Designing a minibinder against the effector binding domain of a bacterial transcription activator

The target is the effector binding domain of a bacterial transcription activator from Microbacteriaceae.

Target sequence: MRQISYRRVEPVTVYAARIDAPGPGPDNVGPAIATVMPAFNEALIDAGRPLLEPGIFWYEPHDDSPELTVHVSFRAEDPPVPGDGYEVVTLPAVDTMAVLVHAGDMTGIGDSWGRLMEGVAADGYRIVGPCREVYLEAGDPEPGPDWVTELQAPVERG

Starting binder sequence: MTEVEELKELFREIFRILREEAEKDKDSAERYLNTVLERLKEEAGEDMSEEARKLFKNGAFSLRAMFYLR

Modelled complex:
Amino acid sequence: MRQISYRRVEPVTVYAARIDAPGPGPDNVGPAIATVMPAFNEALIDAGRPLLEPGIFWYEPHDDSPELTVHVSFRAEDPPVPGDGYEVVTLPAVDTMAVLVHAGDMTGIGDSWGRLMEGVAADGYRIVGPCREVYLEAGDPEPGPDWVTELQAPVERG
Amino acid sequence: MTEVEELKELFREIFRILREEAEKDKDSAERYLNTVLERLKEEAGEDMSEEARKLFKNGAFSLRAMFYLR
């Protein structure tokens, strides 16, 4: 059984960009990220913004379709500096965040999400908000054992 | 020009090209991305200041995230 932890998560302000994907899963989300990331990174560099850790992706499902909004982001400076081509977004505090660590490359991250979803349900929780991927260790052009990604799901009992 | 400014220019150019290739099709962008990742892997062992290393790490994260499905 994968170790799932539950903790409070404090707010974090990020520079972000977004794009709609036709559905969940790597085949839909990957091309969306490939489309939005170059323009987003160009905009940050052109604005003179540093690229600060962590990178955070979060996913907003749509109520009446399989579509979801994919958000890509880097932590913002304090105070954040507004500019063109990116948004300043404060991700809210979450009282109970279910957390599962995915170590290594992005291979198998879908299976890790599946284990997180099954585990929170088995623990008597339901997911109540957008899930997050927080990239704690990711700097090598090739992924390796040093990559660490937190999978985060806001949850409530019931 | 400082090493940080050189890295900024390198990543700006990489992302500009990726945006252009992605407008053509996914395969064009993936081919270029693979080429860039190979080049950056060769450069990853170079001695860098702490600031340059942070920029390199975060630029590489952005590139690897585009490889999400690989």
């Amino acid at each position: 059984m994968r170790q799932i932890s539950y903790r409070r998560v404090e707010p974090v302000t990020v520079y972000a960009a977004r794009i709609d994907a036709p559905g969940p899963g790597p085949d839909n989300v990957g091309p969306a990220i490939a489309t939005v990331m170059p323009a987003f990174n160009e905009a940050l560099i052109d604005a003179g913004r540093p690229l600060l850790e962590p990178g955070i992706f979060w996913y907003e499902p749509h109520d009446d379709s399989p579509e979801l909004t994919v958000h890509v982001s880097f932590r913002a400076e304090d105070p954040p500096v507004p500019g063109d081509g990116y948004e300043v977004v404060t991700l809210p505090a979450v009282d109970t965040m279910a957390v599962l660590v995915h170590a290594g490359d992005m291979t198998g991250i879908g299976d890790s999400w599946g284990r997180l979803m099954e585990g929170v349900a088995a623990d008597g929780y339901r997911i109540v908000g957008p899930c997050r991927e927080v990239y704690l260790e990711a700097g090598d052009p090739e992924p390796g054992p040093d990559w660490v990604t937190e999978l985060q799901a806001p949850v409530e009992r019931g | 020009m400082t090493e940080v400014e050189e890295l900024k220019e390198l990543f700006r150019e990489i992302f500009r090209i990726l945006r252009e290739e992605a407008e053509k099709d996914k395969d064009s962008a993936e081919r270029y991305l693979n080429t860039v990742l190979e080049r950056l892997k060769e450069e990853a062992g170079e001695d860098m200041s702490e600031e340059a290393r942070k920029l390199f790490k975060n630029g590489a994260f952005s590139l690897r995230a585009m490889f999400y499905l690989r």

All structures and outcomes here are computed predictions, and experiments might show something different.

Q: What does arginine in place of Tyr68 do in the binder's third helix?

A: It is predicted to be neutral, so the starting sequence remains the working design. The tyrosine rests against the target's Met106 and Ile109. The variant cannot be placed reliably, leaving the arginine's contacts unknown.

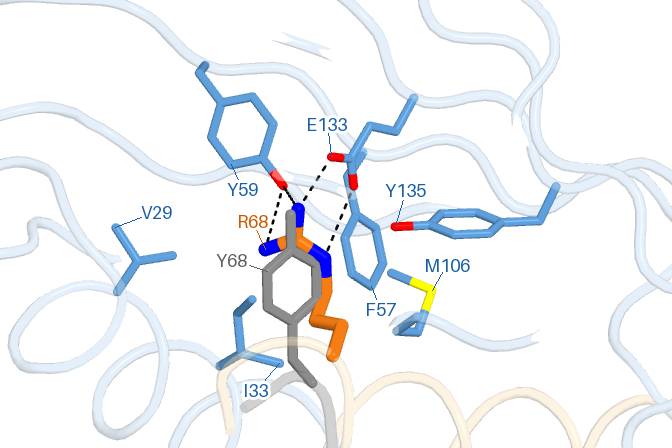
Arginine in place of Tyr68 near target Ile33, Met106 and Glu133, with the old side chain gray, the new one orange and target residues blue. Throughout, dashed lines are the polar contacts of just the one model drawn; only those that persist from model to model count as bonds in the text.

Q: How does alanine in place of Gly59, in the same helix, compare?

A: It scores far above the working design and replaces it. Both residues only graze target Leu51, and binder Tyr68 loses touch with target Ile109, so contacts do not explain the gain. Alanine favors a helix more than glycine does and may steady this one.

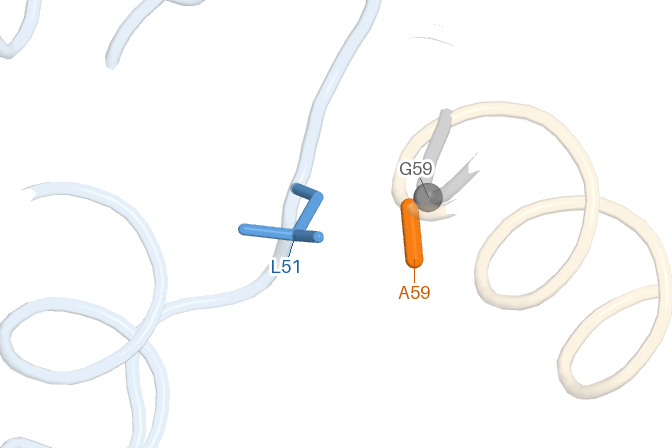
Alanine in place of Gly59 beside target Leu51.

Q: What follows from tyrosine in place of Arg12, leucine in place of Ala60, valine in place of Phe61 and isoleucine in place of Leu69?

A: The variant is predicted to bind far worse and is dropped. Its position on the target is uncertain. In the working design, binder Arg12 forms a salt bridge with target Asp46, and binder Phe61 lies among target Gly55, Phe57, Phe74, Tyr135, Ala138 and Trp147. Losing the charge or the ring could matter, but the changes cannot be judged separately.

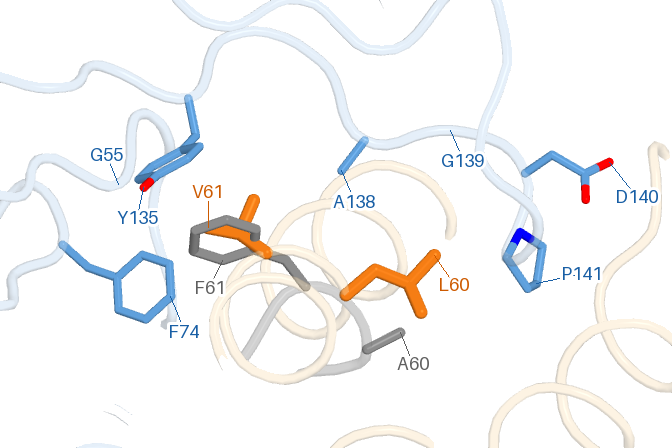
Valine in place of Phe61 and leucine in place of Ala60 near target Phe74, Tyr135 and Pro141.

Q: What about glutamate in place of Ala44, in a binder loop?

A: This change is predicted to be beneficial and is carried forward. The alanine touches target Pro141, whereas the glutamate sits near target Glu142, a pairing of like charges that would not ordinarily help. Binder Phe61 and Ala65 gain contact with target Met106, while binder Phe56 leaves target Pro141. The benefit may therefore be indirect.

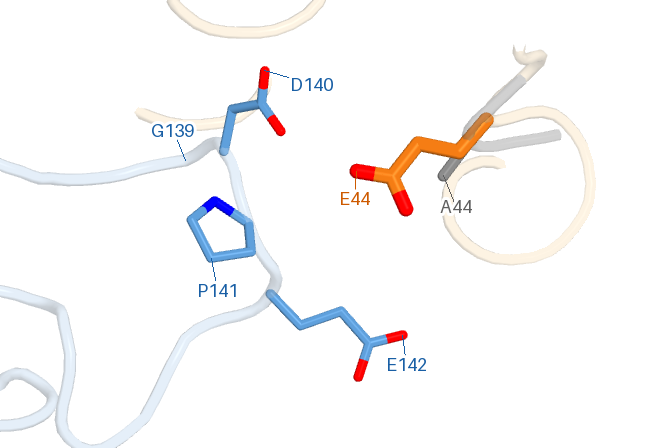
Glutamate in place of Ala44 near target Pro141 and Glu142.

Q: How does the binder fare with tyrosine in place of Lys41, asparagine in place of Phe61, methionine in place of Ala65 and phenylalanine in place of Leu69?

A: It scores far below the working design, which stays. No dependable structure of the complex emerges. Polar asparagine seems a poor match for the aromatic patch that binder Phe61 occupies, though the other changes may contribute.

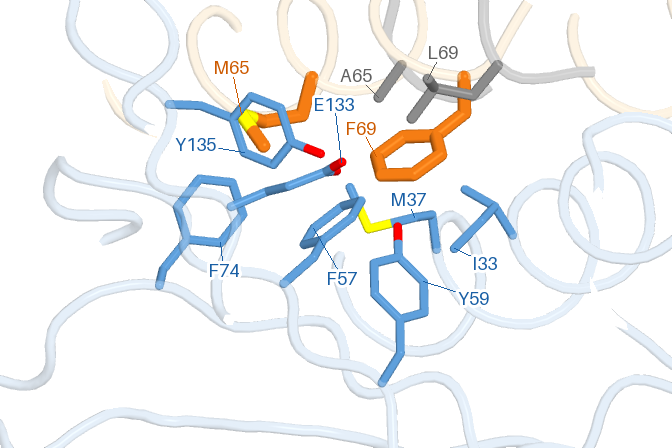
Phenylalanine in place of Leu69 and methionine in place of Ala65 near target Ile33, Phe57 and Tyr135.

Q: What does arginine in place of Tyr68 do in the current working design?

A: Here it is predicted to be strongly deleterious and is rejected. The arginine keeps the tyrosine's contact with target Met106, touches target Ile33 and forms a salt bridge with target Glu133. However, binder Phe61 and Ala65 lose target Met106, and binder Leu69 loses target Ile33. In this setting, the new charge pair may come at the expense of neighboring packing.

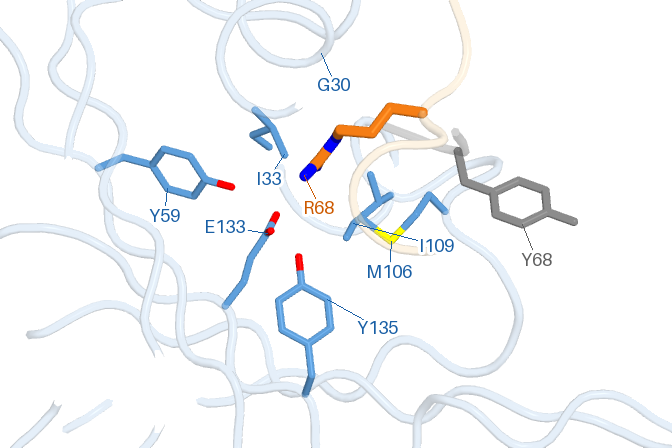
Arginine in place of Tyr68 near target Ile33, Met106 and Glu133.

Q: What happens with methionine in place of Ala65 alone?

A: The variant scores about level with the working design and is not adopted. Like alanine, methionine touches the target's Phe57 and Met106, and its longer chain also reaches Tyr135 and Trp147. Binder Phe61 and Leu69 lose target Met106, which may offset that gain.

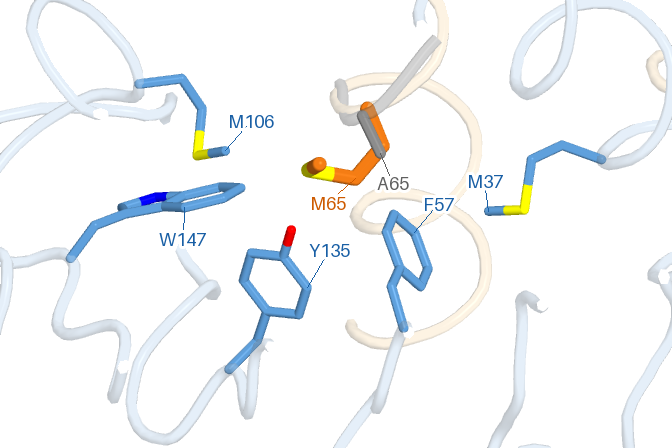
Methionine in place of Ala65 among target Phe57, Met106, Tyr135 and Trp147.

Q: What comes of tyrosine in place of Phe15, tryptophan in place of Arg19, methionine in place of Asn58 and valine in place of Leu69?

A: Predicted binding is far worse, and the set is discarded. The variant has no trustworthy placement. It alters binder Phe15, which packs against target Pro38 and Asn41. It also removes the salt bridge from binder Arg19 to target Glu42 and the hydrogen bond from binder Asn58 to the backbone of target Leu51. Which change matters most is unresolved.

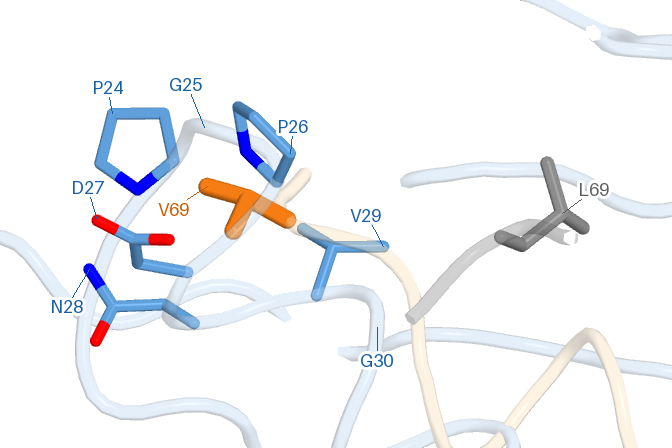
Valine in place of Leu69, overlaid on the earlier design's pose, near target Pro26, Val29 and Gly30.

Q: What is the effect of threonine in place of Arg16, in the first helix?

A: It scores below the working design, so arginine stays. The arginine only brushes target Glu42, while the threonine variant makes a backbone hydrogen bond to it. Binder Arg64 gains contacts with target Asp140 and Pro141, but binder Phe61 and Ala65 lose target Met106. Threonine's weaker helix preference, or the loss of positive charge near an acidic surface, may be responsible.

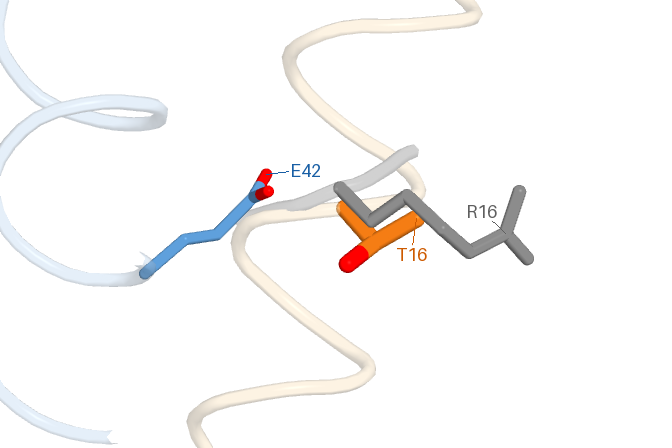
Threonine in place of Arg16 beside target Glu42.

Q: And arginine in place of Asn58, in the third helix?

A: This is predicted to bind far worse and is not kept. The arginine retains the hydrogen bond to the backbone of target Leu51 and adds a salt bridge with target Glu53, but gives up target Phe74. Binder Arg12, Arg19 and Leu55 also lose packing against target Ile45, Ala39 and Leu51, respectively. The compact asparagine probably allows a closer fit.

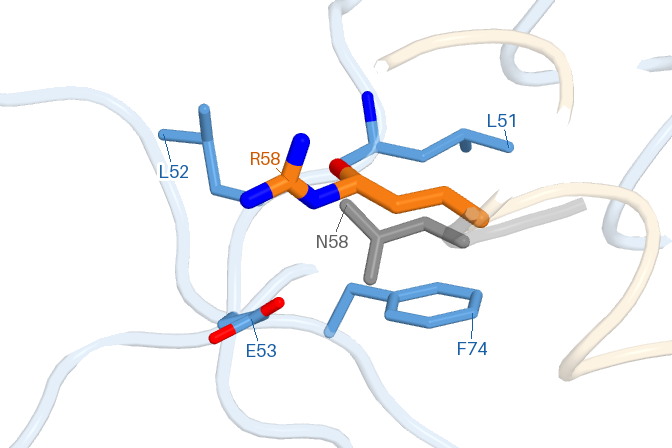
Arginine in place of Asn58 near target Leu51, Glu53 and Phe74.

Q: What results from lysine in place of Arg12, arginine in place of Lys54, tyrosine in place of Arg64 and methionine in place of Ala65?

A: Together they are predicted to be beneficial, and all enter the working design. Binder Lys12 preserves the salt bridge with target Asp46. Binder Arg54, where lysine had no lasting contact, touches target Leu52 and pairs with target Glu53, though it nears the like-charged target Arg75. Binder Tyr64 lies along target Pro141, Glu142 and Pro143, where arginine touched Pro143 and Trp147; aromatic rings often pack well on proline. Binder Met65 again reaches target Tyr135 and Trp147, and binder Lys41 gains a salt bridge with target Glu142. No single change can take the credit, and methionine alone was neutral.

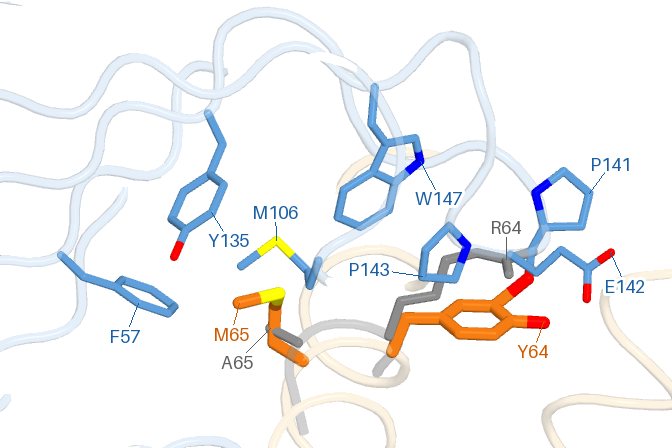
Methionine in place of Ala65 and tyrosine in place of Arg64 near target Tyr135, Pro141, Pro143 and Trp147.

Q: With those neighbors changed, what does arginine in place of Tyr68 do?

A: The prediction is neutral, and tyrosine stays. It now hydrogen-bonds to target Asp105 and the backbone of target Met106, and touches target Pro143. Arginine trades these contacts for target Ile33 and a salt bridge with target Glu133. Its effect seems to depend on the surrounding design.

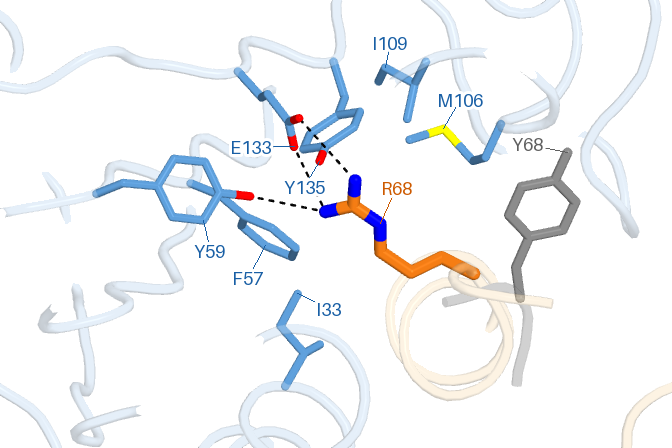
Arginine in place of Tyr68 near target Ile33, Tyr59 and Glu133.

Q: How does glutamine in place of Arg19, in the first helix, fare?

A: It scores much the same and is not carried forward. The salt bridge with target Glu42 becomes a hydrogen bond, and packing extends from target Ala39 to Pro38. An uncharged polar partner appears sufficient here.

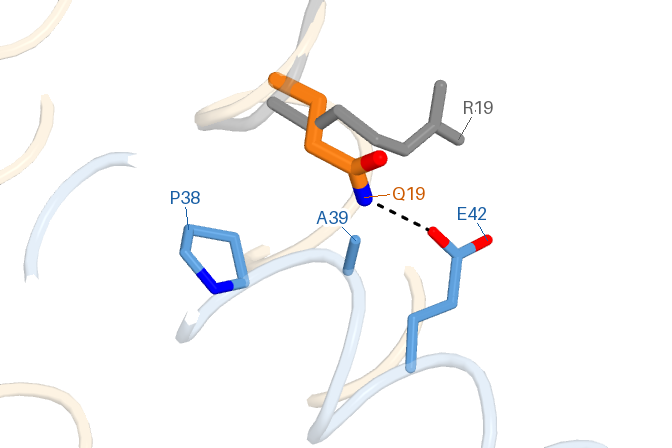
Glutamine in place of Arg19 near target Pro38, Ala39 and Glu42.

Q: What about proline in place of Lys26, in the second helix?

A: It too is predicted to be neutral, leaving the working design unchanged. Neither residue makes lasting contact with the target. Proline often disrupts helices but seems tolerated at this position.

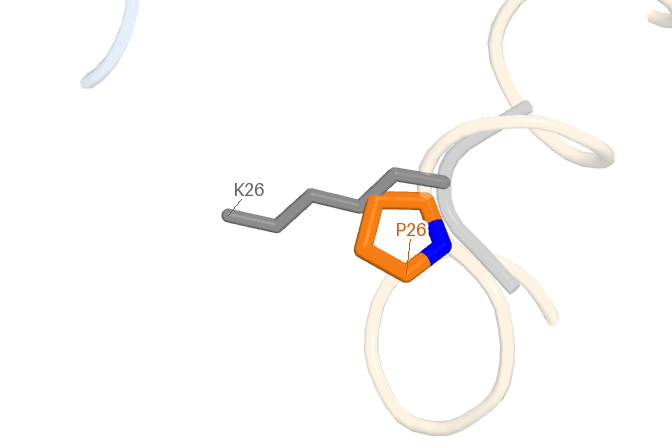
Proline in place of Lys26, with no target residue close enough to show.

Q: What happens with phenylalanine in place of Leu18, lysine in place of Arg54, glutamine in place of Leu55 and methionine in place of Phe61?

A: The combination scores far below the working design and is set aside. Its placement is unreliable. Binder Leu18 and Leu55 had packed against target Pro38 and Leu51, and methionine lacks the flat ring of binder Phe61. Disturbing these hydrophobic contacts together may explain the fall.

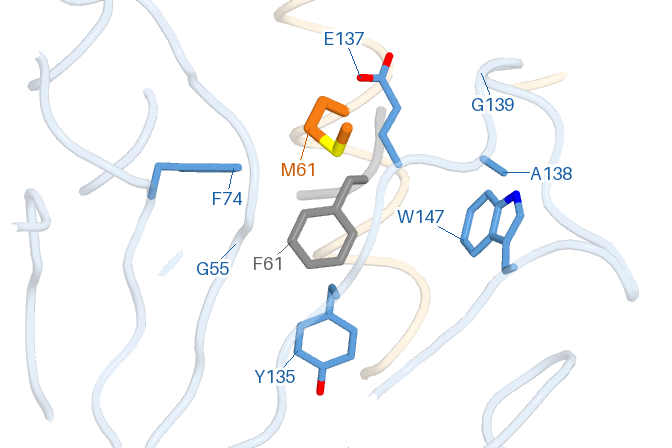
Methionine in place of Phe61 near target Phe74, Tyr135 and Trp147.

Q: What follows from phenylalanine in place of Lys12, threonine in place of Lys57, leucine in place of Phe61 and glutamate in place of Leu69?

A: The set is predicted to be strongly deleterious and is dropped. Again the binder cannot be positioned with confidence. The changes remove the lysines that pair with target Asp46 and Glu53, take away the ring at binder position 61, and put a charge where binder Leu69 grazed a largely nonpolar surface. Their separate effects are unknown.

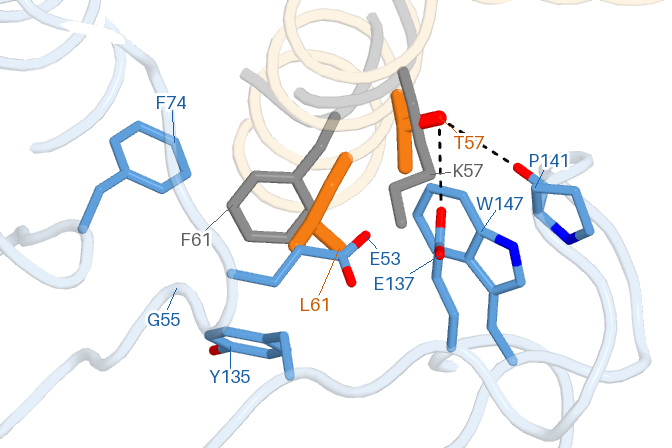
Leucine in place of Phe61 and threonine in place of Lys57 near target Glu53, Phe74 and Tyr135.

The best design overall carries Lys12, Glu44, Arg54, Ala59, Tyr64 and Met65. It is predicted to bind far better than the starting sequence, with a confidently modelled interface.

Final binder sequence: MTEVEELKELFKEIFRILREEAEKDKDSAERYLNTVLERLKEEEGEDMSEEARRLFKNAAFSLYMMFYLR

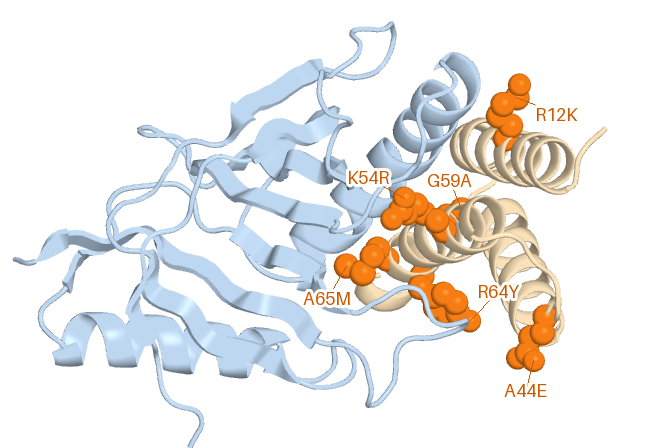
The final complex, with the target pale blue, the binder pale orange and side chains that differ from the start as orange spheres.

For this target, the predictions favor a steady third helix, with alanine rather than glycine at binder position 59, that presents hydrophobic side chains. Binder Phe61 and Met65 cover the patch around target Phe57, Tyr135 and Trp147, while binder Tyr64 follows the target's Pro141 to Pro143 loop. Binder Phe15, Leu18 and Met66 gather around target Pro38, and compact, polar Asn58 bonds to the backbone of target Leu51.

Around this core, the favored design sets positive side chains at binder positions 12, 41, 54 and 57 against target Asp46, Glu142 and Glu53, while position 19 accepts arginine or glutamine. Glutamate is preferred to alanine at binder position 44, for reasons that remain unclear.

The predictions argue against threonine at binder position 16, arginine at 58 and, in one setting, arginine at 68: an added salt bridge may not repay lost packing. Replacing binder Phe61 also looks risky, since every variant that does so scores far lower, although always alongside other changes.